The target is a DUF5606 domain-containing protein from Porphyromonas.

Target sequence: MKLTDVISISGKPGLFKLINRTRAPFTAEDLESGRKQPLFARDNIVSLADISIYTEEGDKPLAEVFEEIKAKYPEIVADEAAIIADKTKLRGWMAEVLPIYDKERVHDSDIKKLVKWYNILRKAGMEAFVVQEDDQTTAQE

Starting minibinder sequence: NVKELIKAIKKLLKKVKKFLKKAKKKGFPYFYIMMLESILLILANIYGKLKKKEGYNFEELKKEYEYLEEAFKEIEEISKKRPKKNKYI

Modelled complex:
């Protein structure tokens, strides 16, 4: 499973993976429940590959932010609930994992979504968020 | 009927190919680029099955075509209104 296969659907909590793109209708699976549903273009769908986060150095792709979270939290963020419940802990956690985040443009709800999404993806077995093809070429020759 | 579906698929293939080329140049969101590429692939597969005149269920292929036509129309409408925001809200 690659991050390019993961979507968010507006009005639906959680994350979904694209399945069965070789036949119509396109379908998605809820990463938490395993429930499957058909997809329609009108469902206000966003791939996580299209998402970025505001930083002081410009927009940073979500995949790169997830790699920075993983560097600090190699498995899951076990205290997610405590972090989400307290604005000071939430902002402190964000500053820990992405010190350069744009504090004015990144809202509390965005940070809550970020930590929740990280844990959903790790629980679903995602180990790498950025695919580095250049790192593989010299090893195969 | 099979001949009319073949004709419709060929017309839709041309429309989707042309739109996809423009969408890539304009930097349309990755999700929709991927959907357009999948639509092309599936349409080509349906076309191939219909041309062989065997090993297919016509009503299933017709339903697939109808889904793909509607998906393409919705993507066209989305592109006219505005691209999706590149944010997680």
């Amino acid at each position: 499973m690659k991050l390019t296969d993961v979507i968010s659907i507006s009005g639906k909590p959680g994350l979904f993976k694209l399945i069965n793109r070789t036949r119509a209708p396109f379908t998605a699976e809820d990463l938490e429940s395993g429930r499957k549903q058909p997809l329609f273009a009108r469902d206000n769908i966003v791939s996580l590959a299209d998402i970025s986060i505001y930083t002081e150095e410009g927009d940073k792709p979500l995949a790169e932010v997830f790699e920075e979270i993983k560097a600090k939290y190699p498995e899951i963020v076990a205290d997610e609930a405590a972090i989400i419940a307290d604005k000071t802990k939430l902002r402190g956690w964000m500053a820990e994992v992405l010190p350069i985040y744009d504090k004015e443009r990144v809202h509390d709800s965005d940070i809550k979504k970020l930590v929740k999404w990280y844990n959903i993806l790790r629980k679903a077995g995602m180990e790498a968020f950025v695919v580095q093809e250049d790192d593989q070429t010299t090893a195969q020759e | 009927n099979v001949k009319e579906l073949i004709k419709a698929i060929k017309k839709l293939l041309k429309k989707v190919k042309k739109f996809l080329k423009k969408a890539k140049k304009k930097g349309f969101p990755y999700f929709y680029i991927m959907m357009l590429e999948s639509i092309l692939l599936i349409l080509a597969n349906i076309y191939g099955k219909l041309k062989k005149k065997e090993g297919y269920n016509f009503e299933e292929l017709k339903k697939e075509y109808e889904y793909l036509e509607e998906a393409f129309k919705e993507i066209e409408e989305i592109s006219k209104k505005r691209p999706k925001k590149n944010k997680y809200i």

All structures and binding effects described here are computed predictions, and none comes from a measurement.

If I39->M + E74->D + I89->V were made in the starting binder, would you predict stronger or weaker binding? Stronger. V89 keeps the old contact with target D110 and adds I51, I53 and K113. M39 rests against target F26 as isoleucine did, while D74 keeps the salt bridge to target R42 but gives up glutamate's backbone hydrogen bonds. No single mutation can take the credit. All three enter the template, the best design so far, on which each step builds.

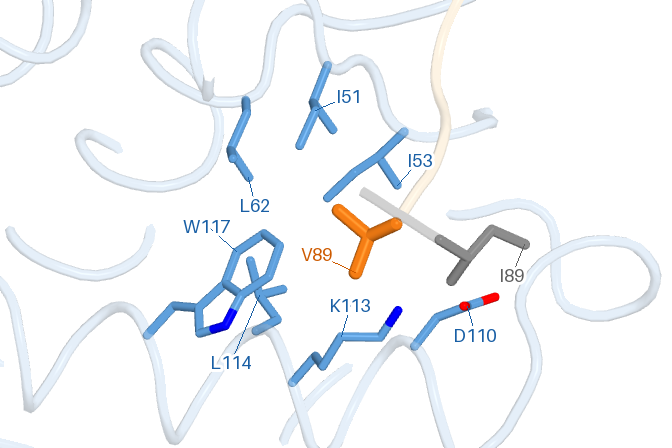
I89->V near target I51, I53, D110 and K113, with the old binder laid onto the new pose, the old side chain gray, the new one orange and target residues blue. Each close-up shows one of several predicted models, with close polar atoms joined by dashes; a bond that most other predictions lack is treated as absent in the text.

Does Y32->F + L61->P + V89->L favour or disfavour predicted binding? It disfavours it. L89 reaches target L114 and W117, but F32 no longer makes tyrosine's hydrogen bonds to the backbone of target A41 and I45. Position 61 has no steady target contact either way, though proline may disturb helix 3. The template stays.

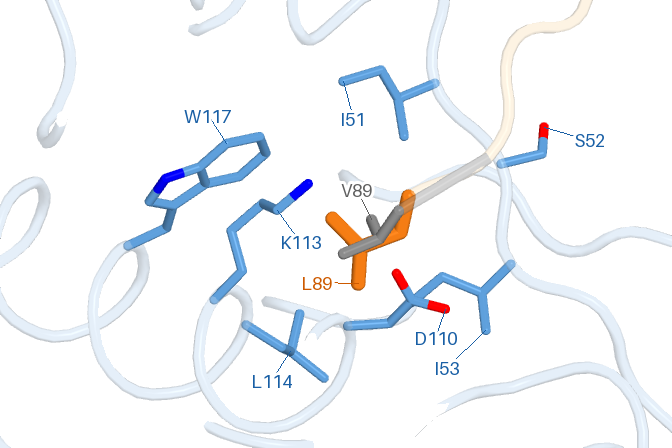
V89->L among target I51, S52, I53, D110, K113, L114 and W117.

Would you rate M34->L + Y67->R + E70->R as positive, negative or null for predicted affinity? Negative, most likely. Y67 lay across target A24, P25, F26 and F40, whereas arginine holds only A24. R70 loses the salt bridge to target R42, whose charge it now shares, and L34 keeps target R21 but lets go of L18. Any of these losses could contribute, and none of the mutations is kept.

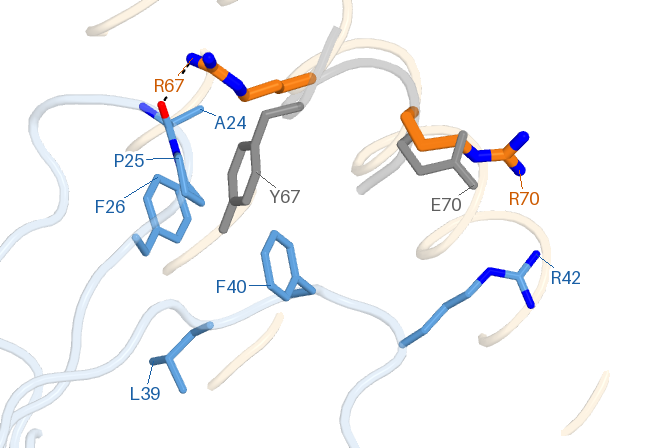
Y67->R and E70->R beside target A24, P25, F26, L39, F40 and R42.

With Y30->F + Y67->K + Y88->F, would you expect a stronger or weaker binder? Weaker. F30 keeps tyrosine's contacts. K67 touches only target A24 and P25, losing the hydrogen bonds to the backbone of F26 and L39. F88 leaves target Y54 and D59 for the patch around I53, L114 and W117. Two setbacks involving position 67 suggest that its ring suits this loop better than a flexible, charged chain does. The template is unchanged.

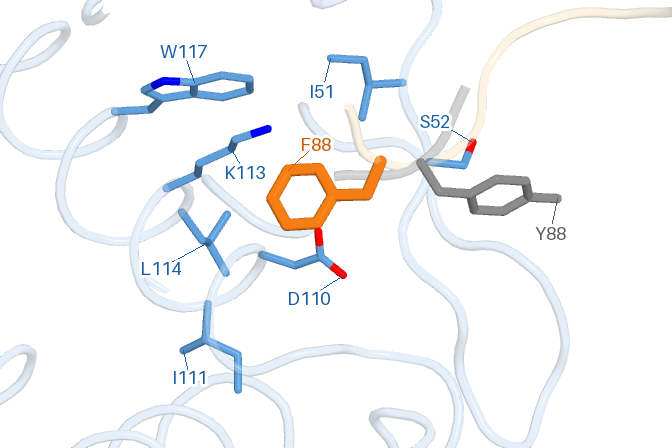
Y88->F near target I51, S52, D110, K113, L114 and W117.

Is Y30->T predicted to favour binding or disfavour it? To favour it. In helix 2, tyrosine leaned on target T4 and used its backbone to hydrogen-bond to D50. Threonine sits against target S47, keeps that bond and adds a second to D50. Its short side chain probably puts a hydroxyl where the aspartate can use it. T30 joins the template.

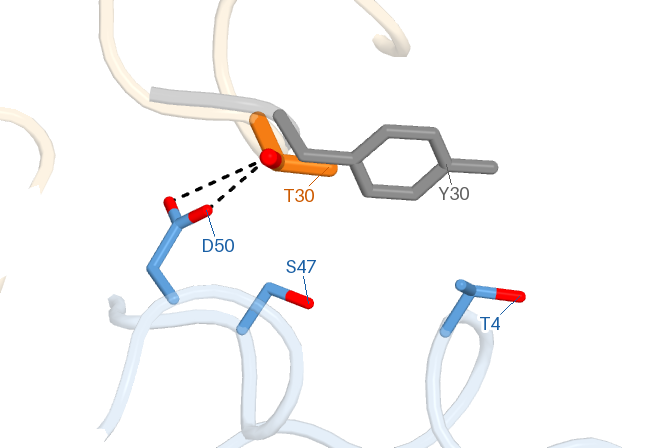
Y30->T with target T4, S47 and D50.

Is V89->I positive, negative or null for predicted affinity? Null, most likely. At the binder's C-terminus, isoleucine trades target I51 for L114 and W117 and hydrogen-bonds to the S52 backbone. Either branched hydrophobic residue seems to fit, which suggests that the gain in the first step owed something to the other mutations. The template keeps valine.

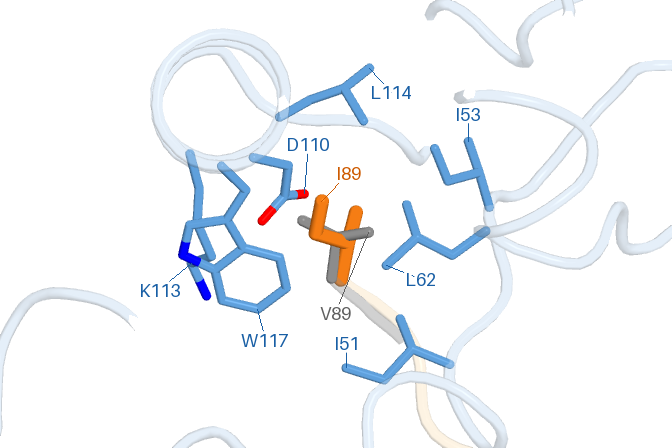
V89->I among target I51, I53, D110, K113, L114 and W117.

If F31->L + I42->F + E64->N were made, would the modelled binder be stronger or weaker? Much weaker. F31 spanned target L18, L39 and I45, while the smaller leucine reaches only I45. F42 exchanges target F26 for A24, and N64 loses glutamate's hydrogen bond to the A24 backbone. Poorer coverage of the hydrophobic surface is one plausible cause. The set is dropped.

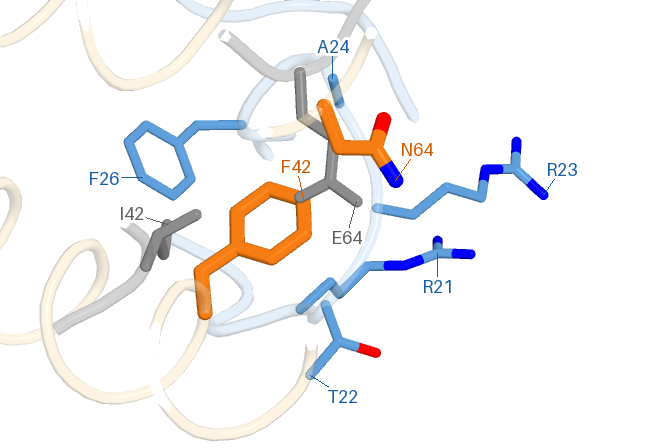
I42->F and E64->N along target R21, T22, R23, A24 and F26.

Does I75->M favour or disfavour binding in the prediction? It disfavours it. Isoleucine in helix 3 only grazes target A41, and methionine makes fuller contact with it, so the contacts do not explain the decline. I75 stays.

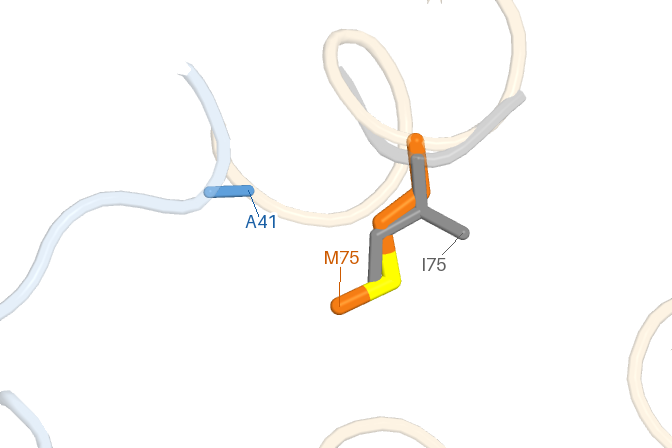
I75->M next to target A41.

How would you rate M35->P + S38->P + K85->E for predicted affinity: positive, negative or null? Strongly negative, most likely. M35 and S38 both met target F26, and K85 lay against D50, but the variant cannot be placed on the target with any confidence. Two prolines probably disrupt helix 2, since they cannot donate backbone hydrogen bonds, and E85 may repel target D50. The template stands.

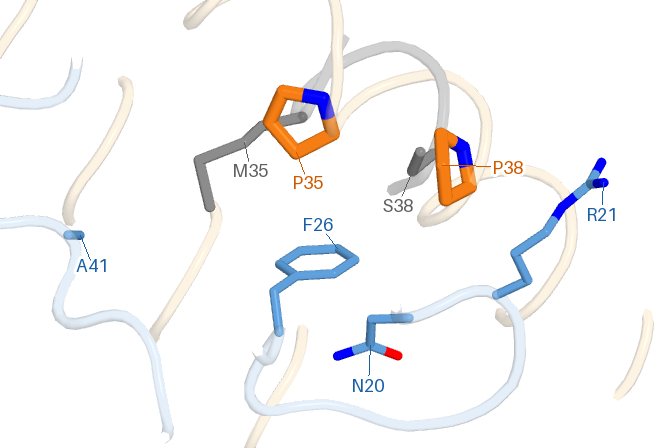
M35->P and S38->P with target N20, R21, F26 and A41.

Would you expect M35->L + A71->V + K85->R to give a stronger or weaker binder? Stronger. L35 stays on target F26 while releasing A41, and V71 reaches F26, where alanine only brushed A41. R85 meets target D50 as lysine did. Binder Y32 and S38 also gain hydrogen bonds to the backbone of target D43 and R21, respectively. A snugger fit around F26 may be the reason, though no mutation is tested alone. All three are carried forward.

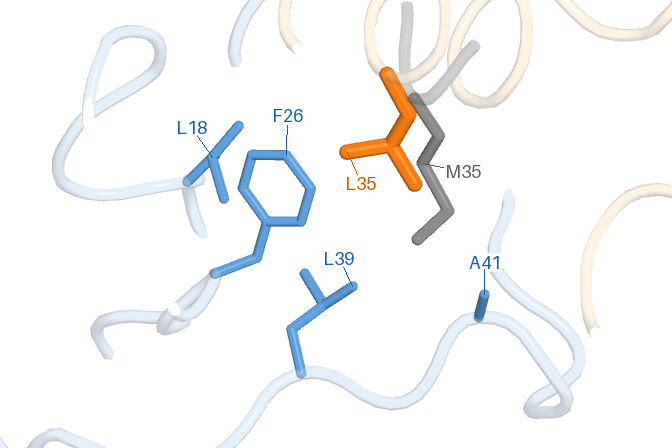
M35->L near target L18, F26, L39 and A41.

Would T30->Y + M34->W + R85->D be expected to favour binding or disfavour it? To disfavour it strongly. Y30 gives up threonine's extra hydrogen bond to target D50, undoing an earlier gain, and D85 loses contact with that like-charged residue. W34 adds target F26 to methionine's L18 and R21, but binder Y32 loses its hold on target A41 and D43, perhaps because the bulky ring shifts the helix. The template remains.

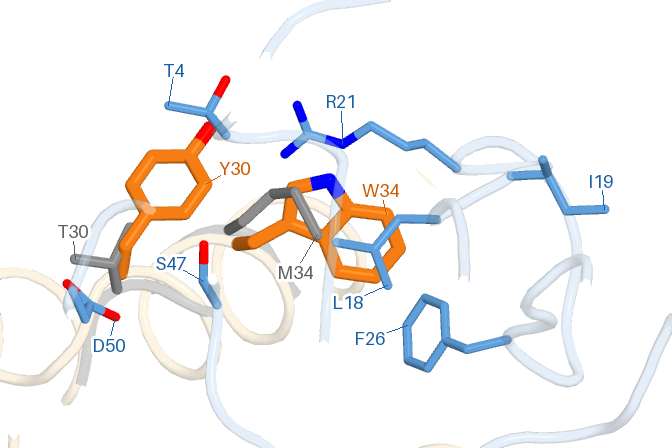
M34->W and T30->Y with target T4, L18, R21, F26, S47 and D50.

Should T30->H + S38->W + V71->L count as positive, negative or null for predicted affinity? Strongly negative, most likely. H30 hardly reaches target D50, losing both hydrogen bonds. W38 adds target L18 but forfeits serine's bond to the R21 backbone, and L71 adds A41. Binder Y32 again comes away from target A41 and D43. The larger side chains seem to cost more in hydrogen bonds than they return in packing, and none is adopted.

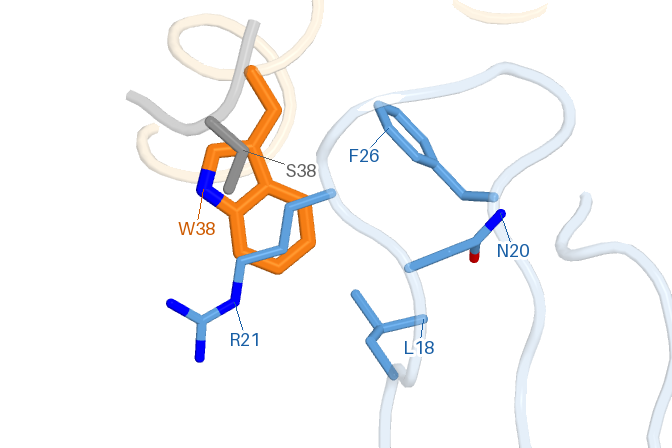
S38->W beside target L18, N20, R21 and F26.

If L35->M + S38->V + I42->Y were made, would you predict a stronger or weaker binder? Weaker. M35 regains target A41, and Y42 spreads onto R21 and A24. V38 keeps target F26 but, with no hydroxyl, loses both the hydrogen bond and the packing with R21. That loss may outweigh the wider coverage, although this step cannot separate them. The template is retained.

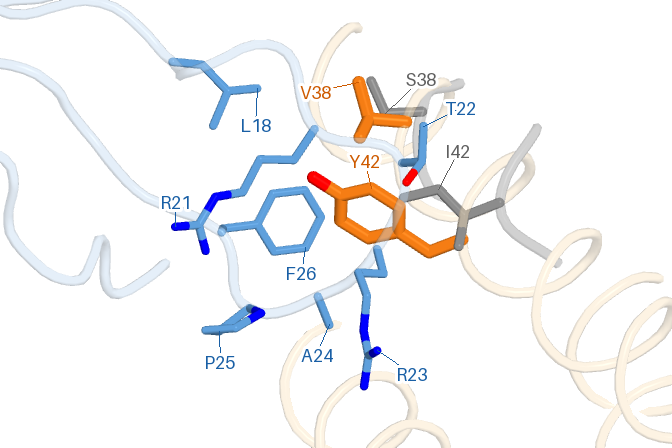
I42->Y and S38->V along target R21, T22, R23, A24 and F26.

Does L68->M + I78->A + N86->L favour or disfavour modelled binding? It strongly disfavours it. M68 adds target A24 to leucine's contact with F26, A78 is too short to keep isoleucine's contact with R42, and position 86 skims D50 either way. Elsewhere, binder S38 loses its bond to target R21, and R85 leaves D50. These modest changes only partly explain so large a drop. The set is discarded.

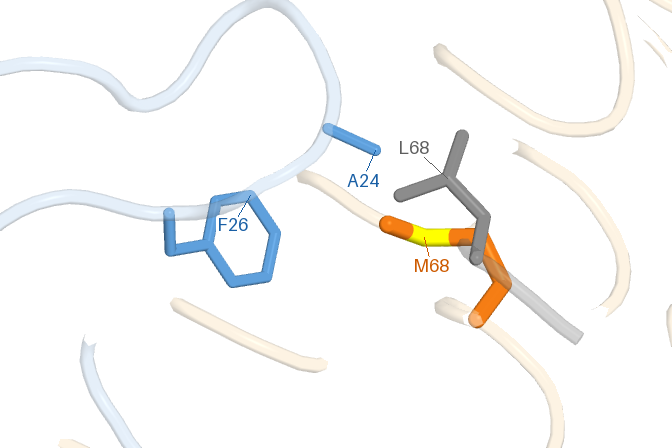
L68->M beside target A24 and F26.

Would you call L35->R + E64->I + Y88->E positive, negative or null for predicted affinity? Strongly negative, most likely. R35 still touches target F26 but brings a charge to a hydrophobic spot, while position 64 stays marginal to A24. Y88 lay against target S52, Y54 and D59 and hydrogen-bonded to D59. Glutamate makes only a hydrogen bond to Y54 and may be repelled by D59. The template does not change.

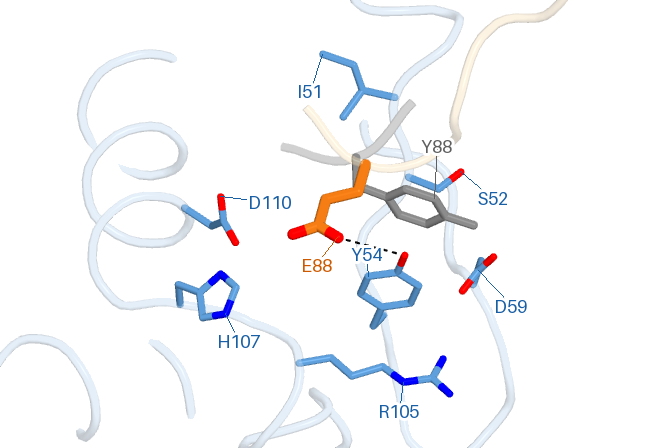
Y88->E near target S52, Y54, D59, R105, H107 and D110.

With S38->D, would the predicted binding be stronger or weaker? Weaker. Aspartate still meets target R21 and F26, and it forms a salt bridge with R21, but serine's hydrogen bond to the R21 backbone is gone. A small, neutral hydroxyl appears to suit this site beside an aromatic ring better than a charge does, consistent with the setbacks involving proline, tryptophan and valine here. S38 stays.

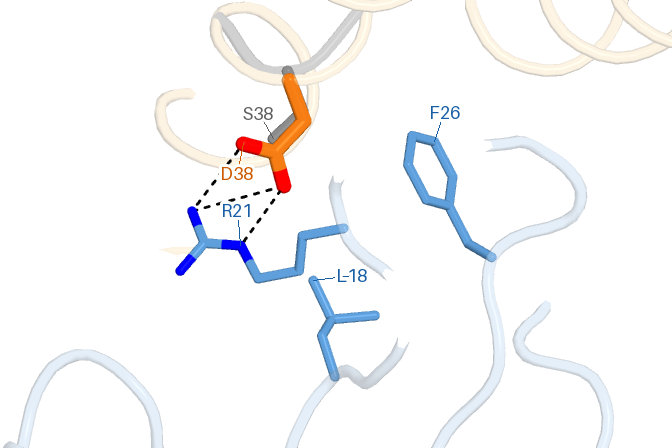
S38->D with target L18, R21 and F26.

The best design overall carries Y30->T + M35->L + I39->M + A71->V + E74->D + K85->R + I89->V. It is predicted to bind far better than the starting binder, with a confidently modelled interface.

Final sequence: NVKELIKAIKKLLKKVKKFLKKAKKKGFPTFYIMLLESMLLILANIYGKLKKKEGYNFEELKKEYEYLEEVFKDIEEISKKRPKRNKYV

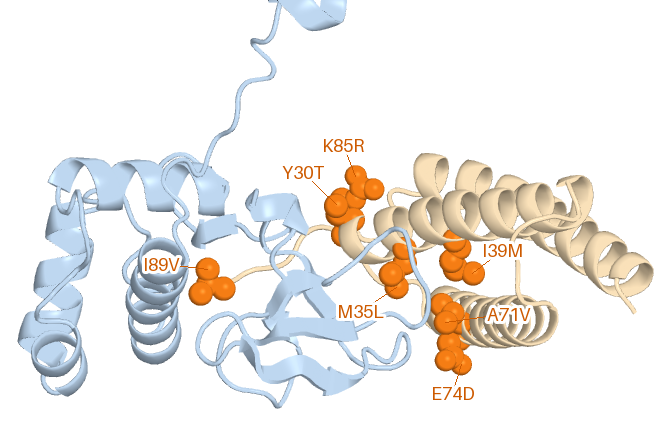
The whole final complex, with the target pale blue, the binder pale orange and the side chains that differ from the start as orange spheres.

The predictions favour a binder that surrounds target F26 with medium-sized hydrophobic side chains, here L35, M39, I42, L68 and V71, together with the ring of Y67. Nearby, binder F31 covers target I7, L39 and I45, and M34 lies against L18 and R21.

They also favour well-placed hydroxyls. The clearest evidence is for binder T30 at target D50 and S38 at the R21 backbone, since both positions were changed alone. Binder Y32 at the backbone of target A41 and D43, and Y88 at target D59, appear useful too, though they were only changed in groups. Opposite charges pair binder D74 with target R42 and bring R85 against D50. In the binder's tail, K87 and V89 form backbone hydrogen bonds along the target strand at S52, and position 89 accepts valine or isoleucine.

The predictions argue against aspartate at 38 and methionine at 75. Less directly, they discourage prolines in the helices, large rings at 30, 34, 38 and 42, charged replacements at 35, 67 and 88, and acidic side chains facing target D50. An added contact or salt bridge does not by itself improve predicted binding, especially when it displaces a hydrogen bond to the target's backbone.